Researcher: The target is a Tat pathway signal sequence domain protein from Rhodobacterales: MRFCSALKPGALAAAAFLAQGAALTAEETDQFQLDLNAVTETEAGDCRLTYVAANQSGTALERASYQIALFDGEGVVSRLLVLEFGALVEGKTKVLQFDLAGTPCGAISRIVVNDAPACTASDGSESPLCMSNLAASSRTPIQFGI

The starting design is a 72-residue minibinder: SIEVLEEVTVIFIDKNDNQWVYDVVIYREDGERRYLYVKVTVLKPGNAVEEEYEPEFEDLPDKVIEELEALQ

Co-folded model of the target and the binder:
Amino acid sequence: MRFCSALKPGALAAAAFLAQGAALTAEETDQFQLDLNAVTETEAGDCRLTYVAANQSGTALERASYQIALFDGEGVVSRLLVLEFGALVEGKTKVLQFDLAGTPCGAISRIVVNDAPACTASDGSESPLCMSNLAASSRTPIQFGI
Amino acid sequence: SIEVLEEVTVIFIDKNDNQWVYDVVIYREDGERRYLYVKVTVLKPGNAVEEEYEPEFEDLPDKVIEELEALQ
């Protein structure tokens, strides 16, 4: 006895839900982008923060710095640090690494931008862009934001 | 009178990619805001300590002072 069973499952419709974009949705805001791109522990056990900063603001900065707050695993503020990013050329991406002596990466749950104590435009005046146009992001397990 | 206000660490990268770490105590003495160096650490690229010292008091670089004052 031979059984021939022919099962004809229904065709699965593959729906492509792409291209919802209005073709006119260019980035319309000038932004200063600060991305926590990586966290690694050094041989000394210190957390190395790799930041990628992109100045898309339309204005060159001669000097930018940020005060960040580190939160521990219990959600308590453990450190306040001022990180100097230096000059940020318009339309350029800058990569900086900061080693946090005495703080391993596992001790940090979250990082918040608390203030921008230096945000100097090329004419020497203070600019609001470092905070007002800040886009903070993280590619790491450590949250980084405002 | 003396009142300790805050302890803060300022980190900047010089033109040779050395990391300068300033540990600073901010205090008020007789109504005036003042700064005390606690420690300066200089790290070479690759996380090798190049130099570590206790500076003379009140000898913070101007750039560090400007950033600390902007936090007020």
């Amino acid at each position: 006895m031979r059984f021939c069973s022919a099962l004809k499952p229904g065709a699965l419709a593959a729906a492509a839900f792409l291209a919802q974009g209005a073709a006119l949705t260019a980035e319309e805001t000038d932004q200063f982008q600060l991305d926590l791109n990586a966290v690694t522990e050094t041989e000394a056990g210190d957390c190395r923060l790799t930041y990628v900063a992109a100045n898309q603001s339309g204005t060159a900065l001669e000097r930018a710095s940020y005060q960040i707050a580190l939160f521990d695993g219990e959600g308590v503020v453990s450190r306040l640090l001022v990180l100097e990013f230096g000059a940020l050329v318009e339309g350029k991406t800058k990569v900086l690494q900061f080693d946090l002596a005495g703080t391993p990466c596992g001790a940090i749950s979250r990082i918040v931008v608390n203030d921008a104590p230096a945000c100097t435009a090329s004419d020497g005046s203070e600019s609001p862009l470092c905070m007002s146009n800040l886009a903070a992001s993280s590619r790491t397990p450590i949250q980084f934001g405002i | 009178s003396i009142e300790v206000l805050e302890e803060v660490t300022v980190i900047f990268i010089d033109k040779n990619d050395n990391q300068w770490v300033y540990d600073v105590v901010i205090y008020r003495e007789d109504g005036e805001r003042r700064y005390l160096y606690v420690k300066v650490t200089v790290l070479k690229p690759g996380n090798a300590v190049e130099e570590e010292y206790e500076p003379e008091f009140e000898d913070l670089p101007d750039k560090v002072i400007e950033e600390l004052e902007a936090l007020q």

Where do they meet?

Modeller: The binder's first strand pairs with a target strand at Val82 and Glu84, with side chains against target Leu81, Leu83 and Phe98. Its helix lies by target Arg63 and Pro117. All structures and outcomes here are computed, and none is confirmed by experiment.

Researcher: Binder Val10 touches target Val82, and binder Gln19 meets target Phe98 and Asp99. Is V10W/Q19Y less sticky?

Modeller: Yes, it is predicted to be less sticky, with no reliable pose. Either aromatic ring may be too bulky.

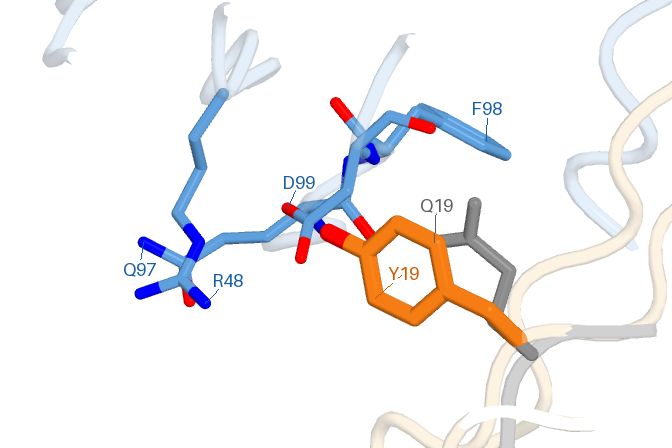
Q19Y overlaid on the earlier pose, with the old side chain gray, the new one orange and target Arg48, Gln97, Phe98 and Asp99 blue. Each close-up shows one of several predicted models, with close polar atoms joined by dashes; the description keeps to bonds found in a majority of the models.

Researcher: Binder Thr9 rests on target Leu81 and pairs with target Val82's backbone. Does T9I hold on any differently?

Modeller: Yes, it is predicted to lose hold. Its placement is uncertain, but both residues are beta-branched, so the lost hydroxyl or added bulk may matter.

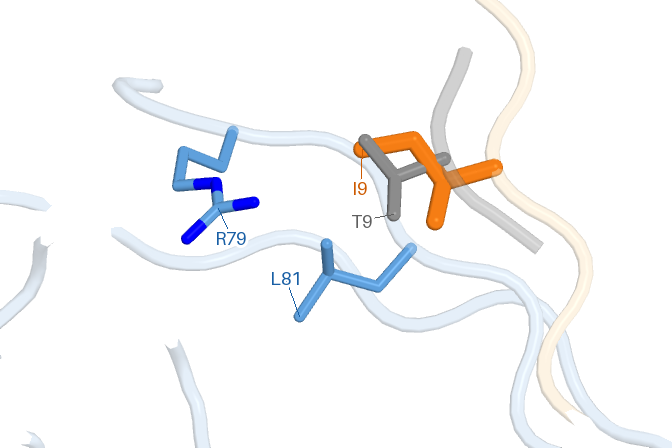
T9I overlaid on the earlier pose, near target Arg79 and Leu81.

Researcher: Binder loop residue Asn47 hydrogen-bonds to target Thr42. Imagine N47G alone: how would affinity compare?

Modeller: Predicted affinity is far higher, making this the incumbent, the design that subsequent edits build on. Gly47 only grazes target Arg48 and Asp99, but they gain hydrogen bonds from the binder's Gly46 backbone and Gln19, respectively. Glycine's flexibility may let the loop settle better.

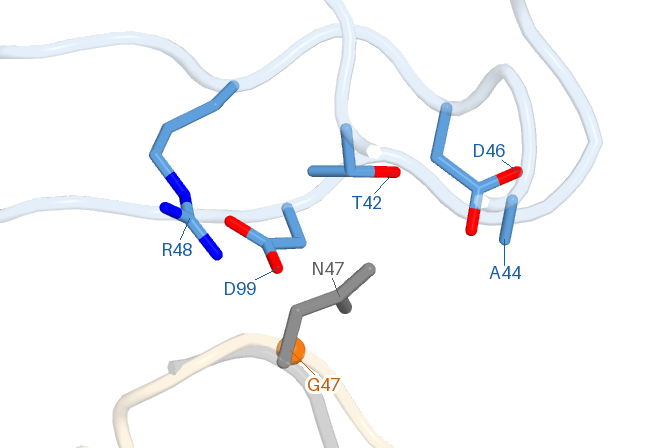
N47G near target Thr42, Arg48 and Asp99.

Researcher: Binder Thr9 now also bonds to target Arg79 and the backbone of target Leu80. Is T9I favourable or unfavourable here?

Modeller: Strongly unfavourable in the prediction, with no dependable pose. Isoleucine cannot supply that side-chain hydrogen bond, which may add to the cost.

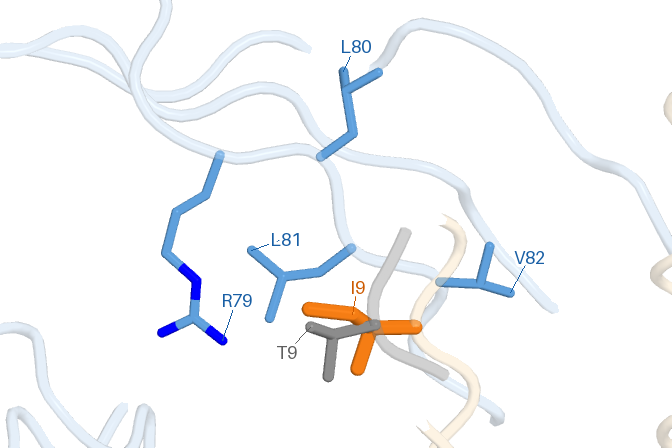
T9I overlaid on the earlier pose, along target Arg79 to Val82.

Researcher: Binder Glu6, on the first strand, grazes target Gln67 and Leu80. Binder Glu67, on the helix, salt-bridges target Arg63 and bonds to target Ser65, but lies near target Glu84. Would E6M/E67A bind worse or better?

Modeller: Far better, as modelled, and it becomes the incumbent. Met6 lies against target Leu80, binder Val8 gains contact with target Leu80 and Leu81, and Ala67 makes little contact. Added hydrophobic packing, relief of charge repulsion or both could explain it.

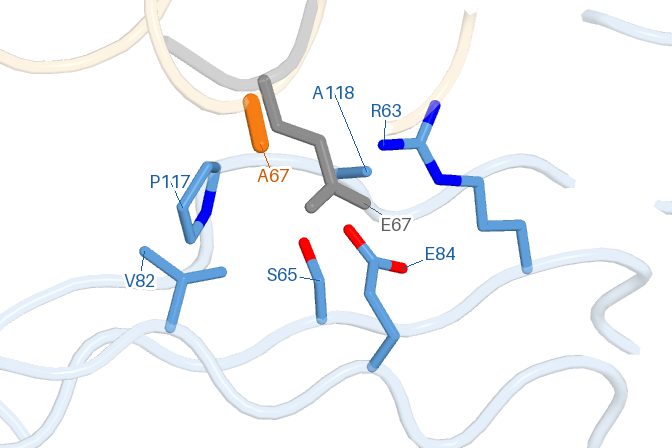
E67A near target Arg63, Ser65 and Glu84.

Researcher: Binder Lys63 makes a backbone hydrogen bond to target Arg63, which binder Ala67 brushes. Would binding suffer with K63L/A67V?

Modeller: Yes, predicted binding suffers greatly. Valine suits helices less well than alanine, but without a trustworthy pose the cause remains open.

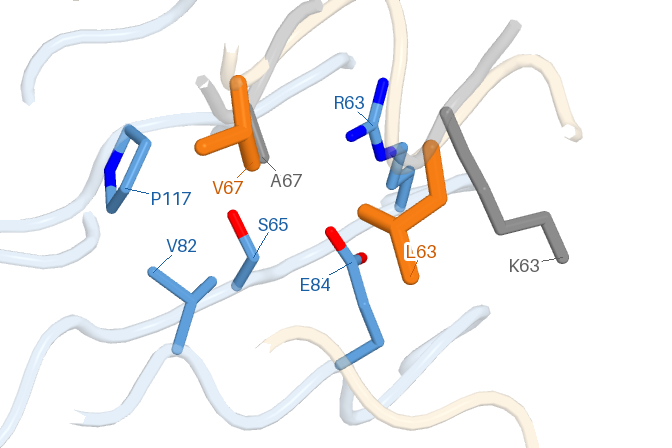
K63L/A67V overlaid on the earlier pose, near target Arg63, Glu84 and Pro117.

Researcher: T9F/G47D replaces the binder's threonine by target Arg79 and its glycine by target Arg48 and Asp99. Is it less sticky?

Modeller: Yes, it is expected to be much less sticky. Phe9 keeps the backbone pairing but touches target Arg79 without bonding to it, and Asp47 has no stable partner. Binder Ile13 loses target Leu96, and binder Gln19 loses a bond to target Asp99. Losing the hydroxyl or placing an acid near that aspartate could be responsible.

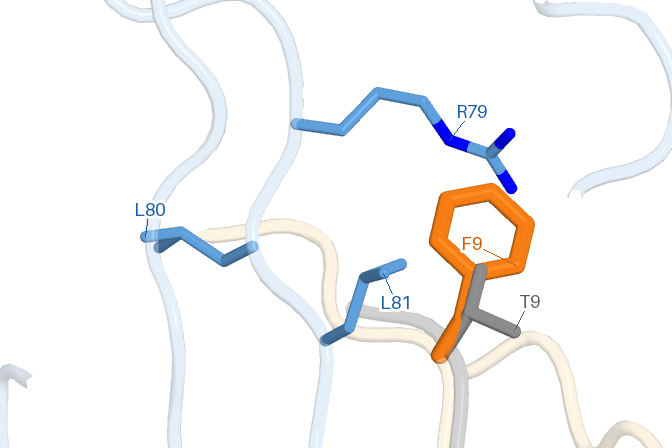
T9F beside target Arg79, Leu80 and Leu81.

Researcher: Binder Val10 touches target Val82, while binder Tyr37, on the third strand, has no lasting target contact. Does V10L/Y37P hold on differently?

Modeller: Yes, it is predicted to hold on better and becomes the incumbent. Leu10 still meets target Val82, Pro37 stays off the interface, and binder Val8 loses target Leu80. Leucine may fit better, but the contacts don't show which edit helps.

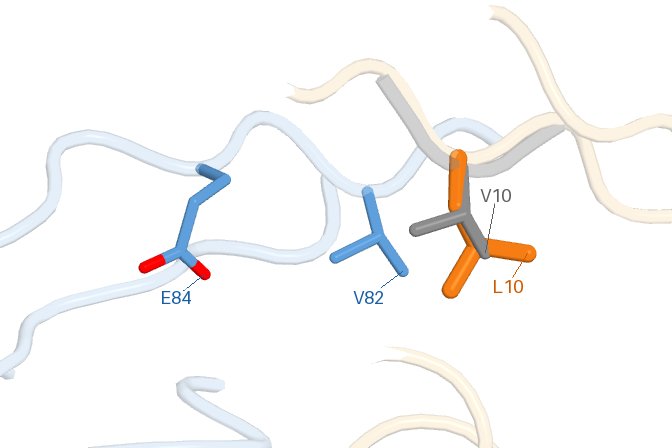
V10L beside target Val82 and Glu84.

Researcher: Binder Ile11 pairs with target Val82 and Glu84 and nestles against target Leu83 and Phe98. Binder Lys63 bonds to target Arg63. How would affinity compare with I11Y/K63W?

Modeller: Computed affinity is far lower, and no clear pose emerges. Tyrosine may overfill the hydrophobic patch, though tryptophan could also contribute.

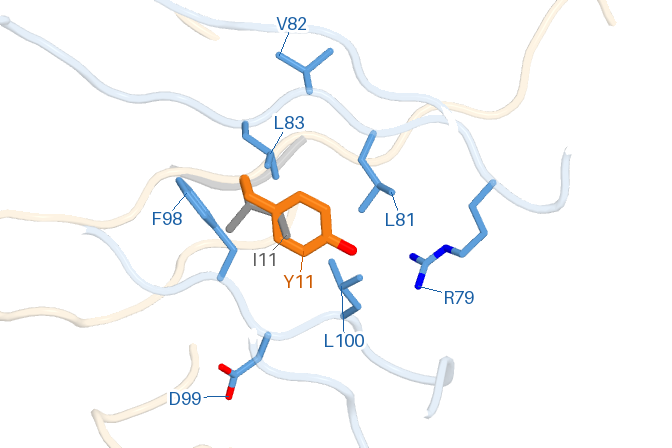
I11Y overlaid on the earlier pose, near target Leu81, Leu83 and Phe98.

Researcher: Binder Gln19 hydrogen-bonds to target Asp99's backbone and side chain, and binder Leu43 leans on the same residue. Is Q19M/L43V favourable or unfavourable?

Modeller: Very unfavourable, by prediction, with no reliable placement. Methionine cannot replace those bonds, and the shorter valine may not reach.

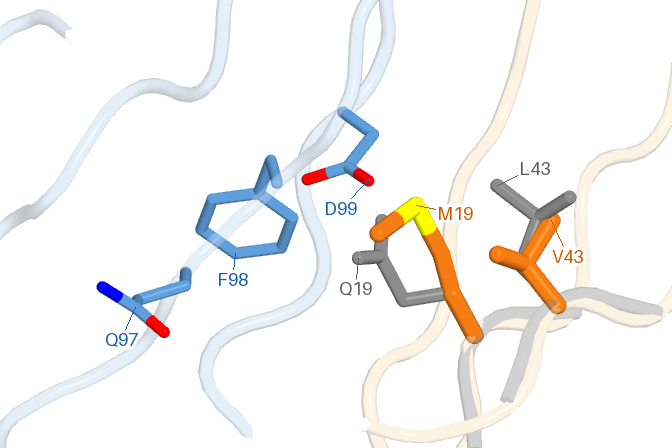
Q19M/L43V overlaid on the earlier pose, by target Gln97, Phe98 and Asp99.

Researcher: Binder Leu10 sits on target Val82. Would L10I make binding worse or better?

Modeller: Worse, as modelled. Ile10 keeps that contact, binder Val8 regains target Leu80 and binder Gln19 bonds to target Gln97's backbone, but binder Leu71 loses target Pro117. Branching nearer the backbone may shift the surrounding packing.

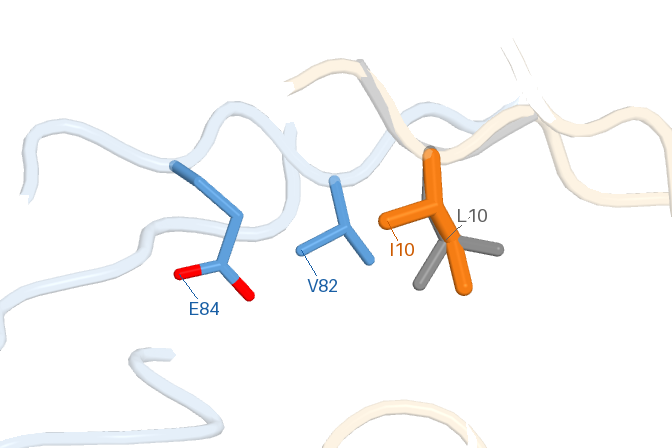
L10I beside target Val82 and Glu84.

Researcher: L10V/K63E changes that same leucine and the binder lysine by target Arg63. Would binding suffer?

Modeller: Yes, it is predicted to suffer. Both positions keep their contacts and binder Val8 regains target Leu80, so the contacts don't explain it. A preference for leucine would fit, but the charge reversal could matter too.

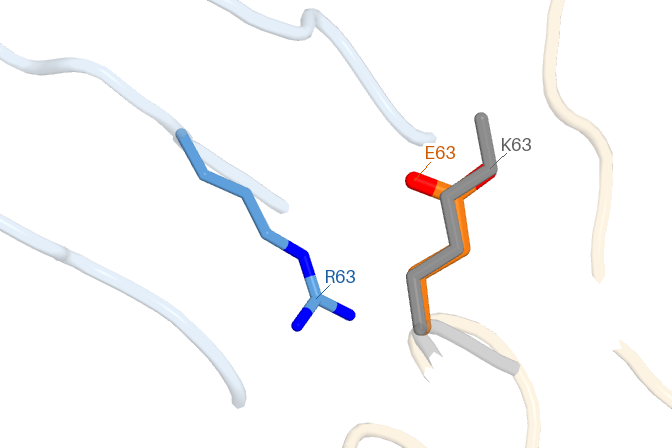
K63E beside target Arg63.

Researcher: Binder Leu71, just past the helix, touches target Gln67, Val82 and Pro117. Is L71Q less sticky?

Modeller: Yes, less sticky in the prediction. Gln71 hydrogen-bonds to target Gln67 but gives up the packing, which suggests nonpolar contact is worth more here.

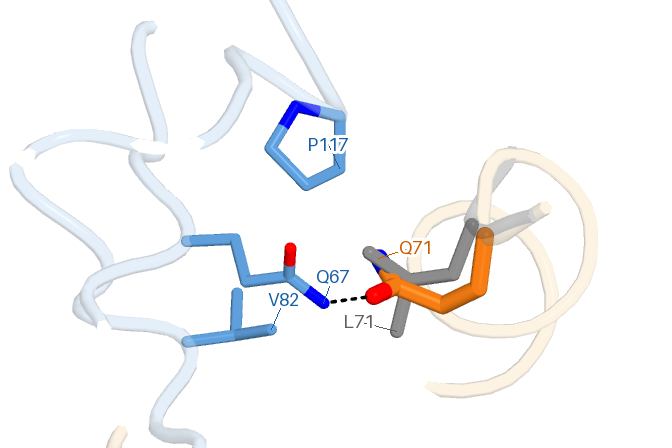
L71Q near target Gln67, Val82 and Pro117.

Researcher: Binder Gly46's backbone bonds to target Arg48, and binder Ala70 rests on target Pro117. Does G46Q/A70I hold on differently?

Modeller: Yes, its modelled hold is far weaker, and the pose changes. Gln46 finds no consistent partner, while Ile70 only skims target Arg48. Either position may need a small residue.

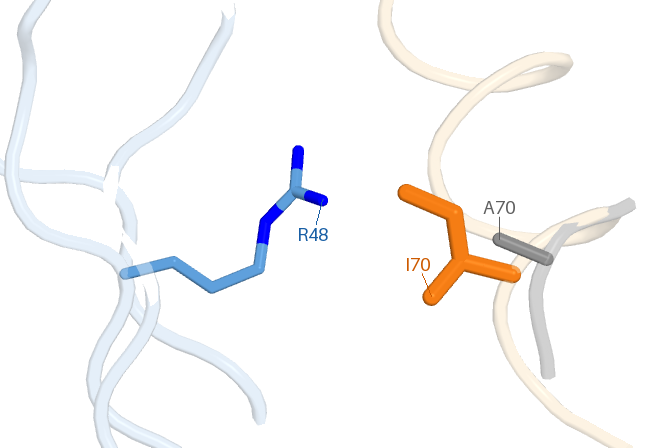
A70I near target Arg48, with the old binder overlaid on the new pose.

Researcher: Binder Thr9 bonds to target Arg79, and binder Phe12 lies against target Glu84. Imagine T9F/F12K: how would affinity compare?

Modeller: Expected affinity is far lower, in a different pose. Phe9 now pairs with target Val82 and Glu84 and sits among target Leu81, Leu83, Leu96 and Phe98, while Lys12 has no lasting contact. The ring may draw the strand out of register, though losing Phe12 could contribute.

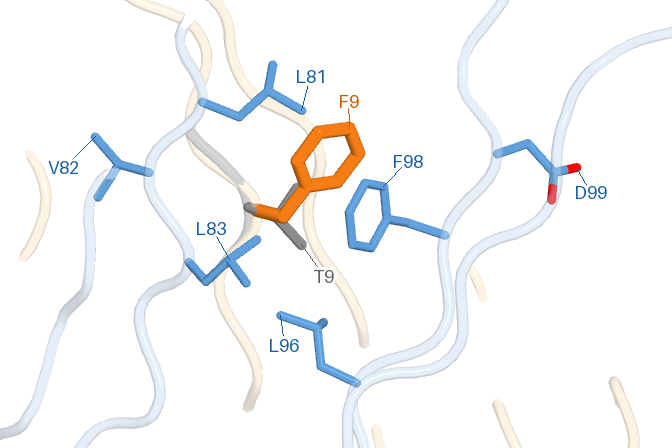
T9F among target Leu81, Leu83, Leu96 and Phe98, with the old binder overlaid on the new pose.

Researcher: T9I/Q19I replaces the binder's hydrogen-bond partners for target Arg79 and Asp99. Is it favourable or unfavourable?

Modeller: Strongly unfavourable, as computed, with no convincing pose. Removing both polar groups plausibly leaves the binder poorly anchored.

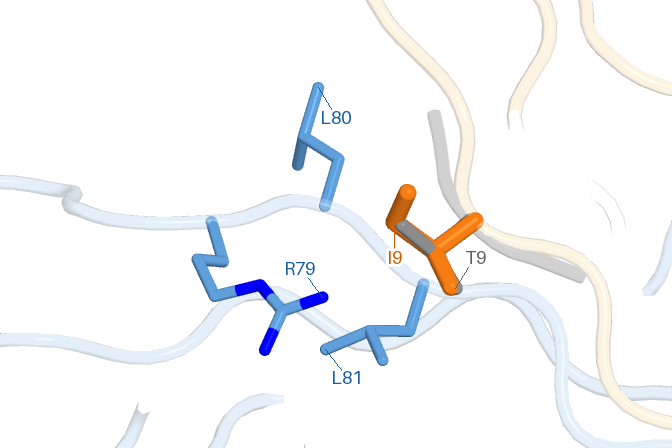
T9I overlaid on the earlier pose, near target Arg79, Leu80 and Leu81.

Researcher: T9N/E66Q changes that same threonine and binder Glu66, which salt-bridges target Arg63. Would binding be worse or better?

Modeller: Far worse in the prediction, and the binder sits differently. Asn9 pairs with target Val95 and Gln97 instead and touches target Leu96, while Gln66 has no stable partner. Asparagine's weaker preference for strands, the lost salt bridge or both may be responsible.

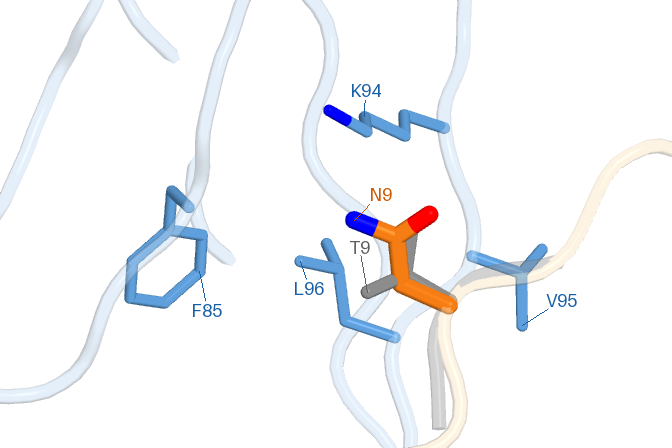
T9N near target Val95 and Leu96, with the old binder overlaid on the new pose.

Researcher: Which variant ranks highest overall?

Modeller: The one carrying E6M/V10L/Y37P/N47G/E67A, predicted to bind far better than the start, with a confidently modelled interface: SIEVLMEVTLIFIDKNDNQWVYDVVIYREDGERRYLPVKVTVLKPGGAVEEEYEPEFEDLPDKVIEALEALQ

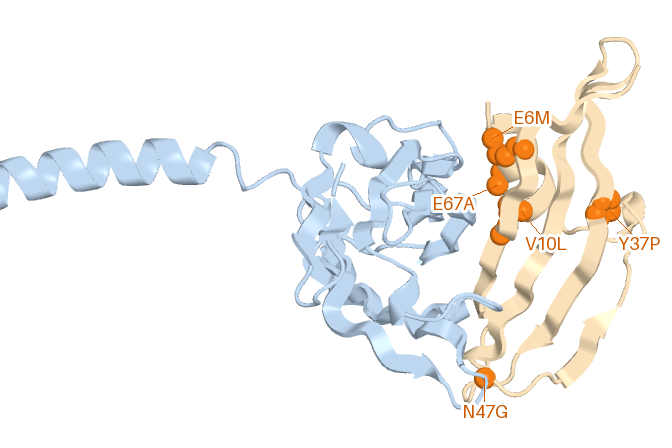
The whole final complex, with the target pale blue, the binder pale orange and side chains that differ from the start as orange spheres.

Researcher: What does this target want from a binder?

Modeller: The predictions favour a strand paired with target Leu80, Val82 and Glu84, with nonpolar packing from binder Met6, Val8, Leu10, Ile11, Phe12 and Ile13. Polar anchors flank it: binder Thr9 to target Arg79, and binder Gln19 to target Asp99. Every variant replacing either ranks lower, though only T9I isolates the effect.

They also favour a flexible, glycine-rich loop by target Arg48, binder Glu66 facing target Arg63, small residues at binder positions 67 and 70, and binder Leu71 against target Val82 and Pro117. They argue against beta-branching at binder position 10 and a polar residue at 71. Less certainly, because the edits come in pairs, they discourage aromatic bulk at binder position 11, replacing binder Lys63, and placing acids near target Glu84 or Asp99.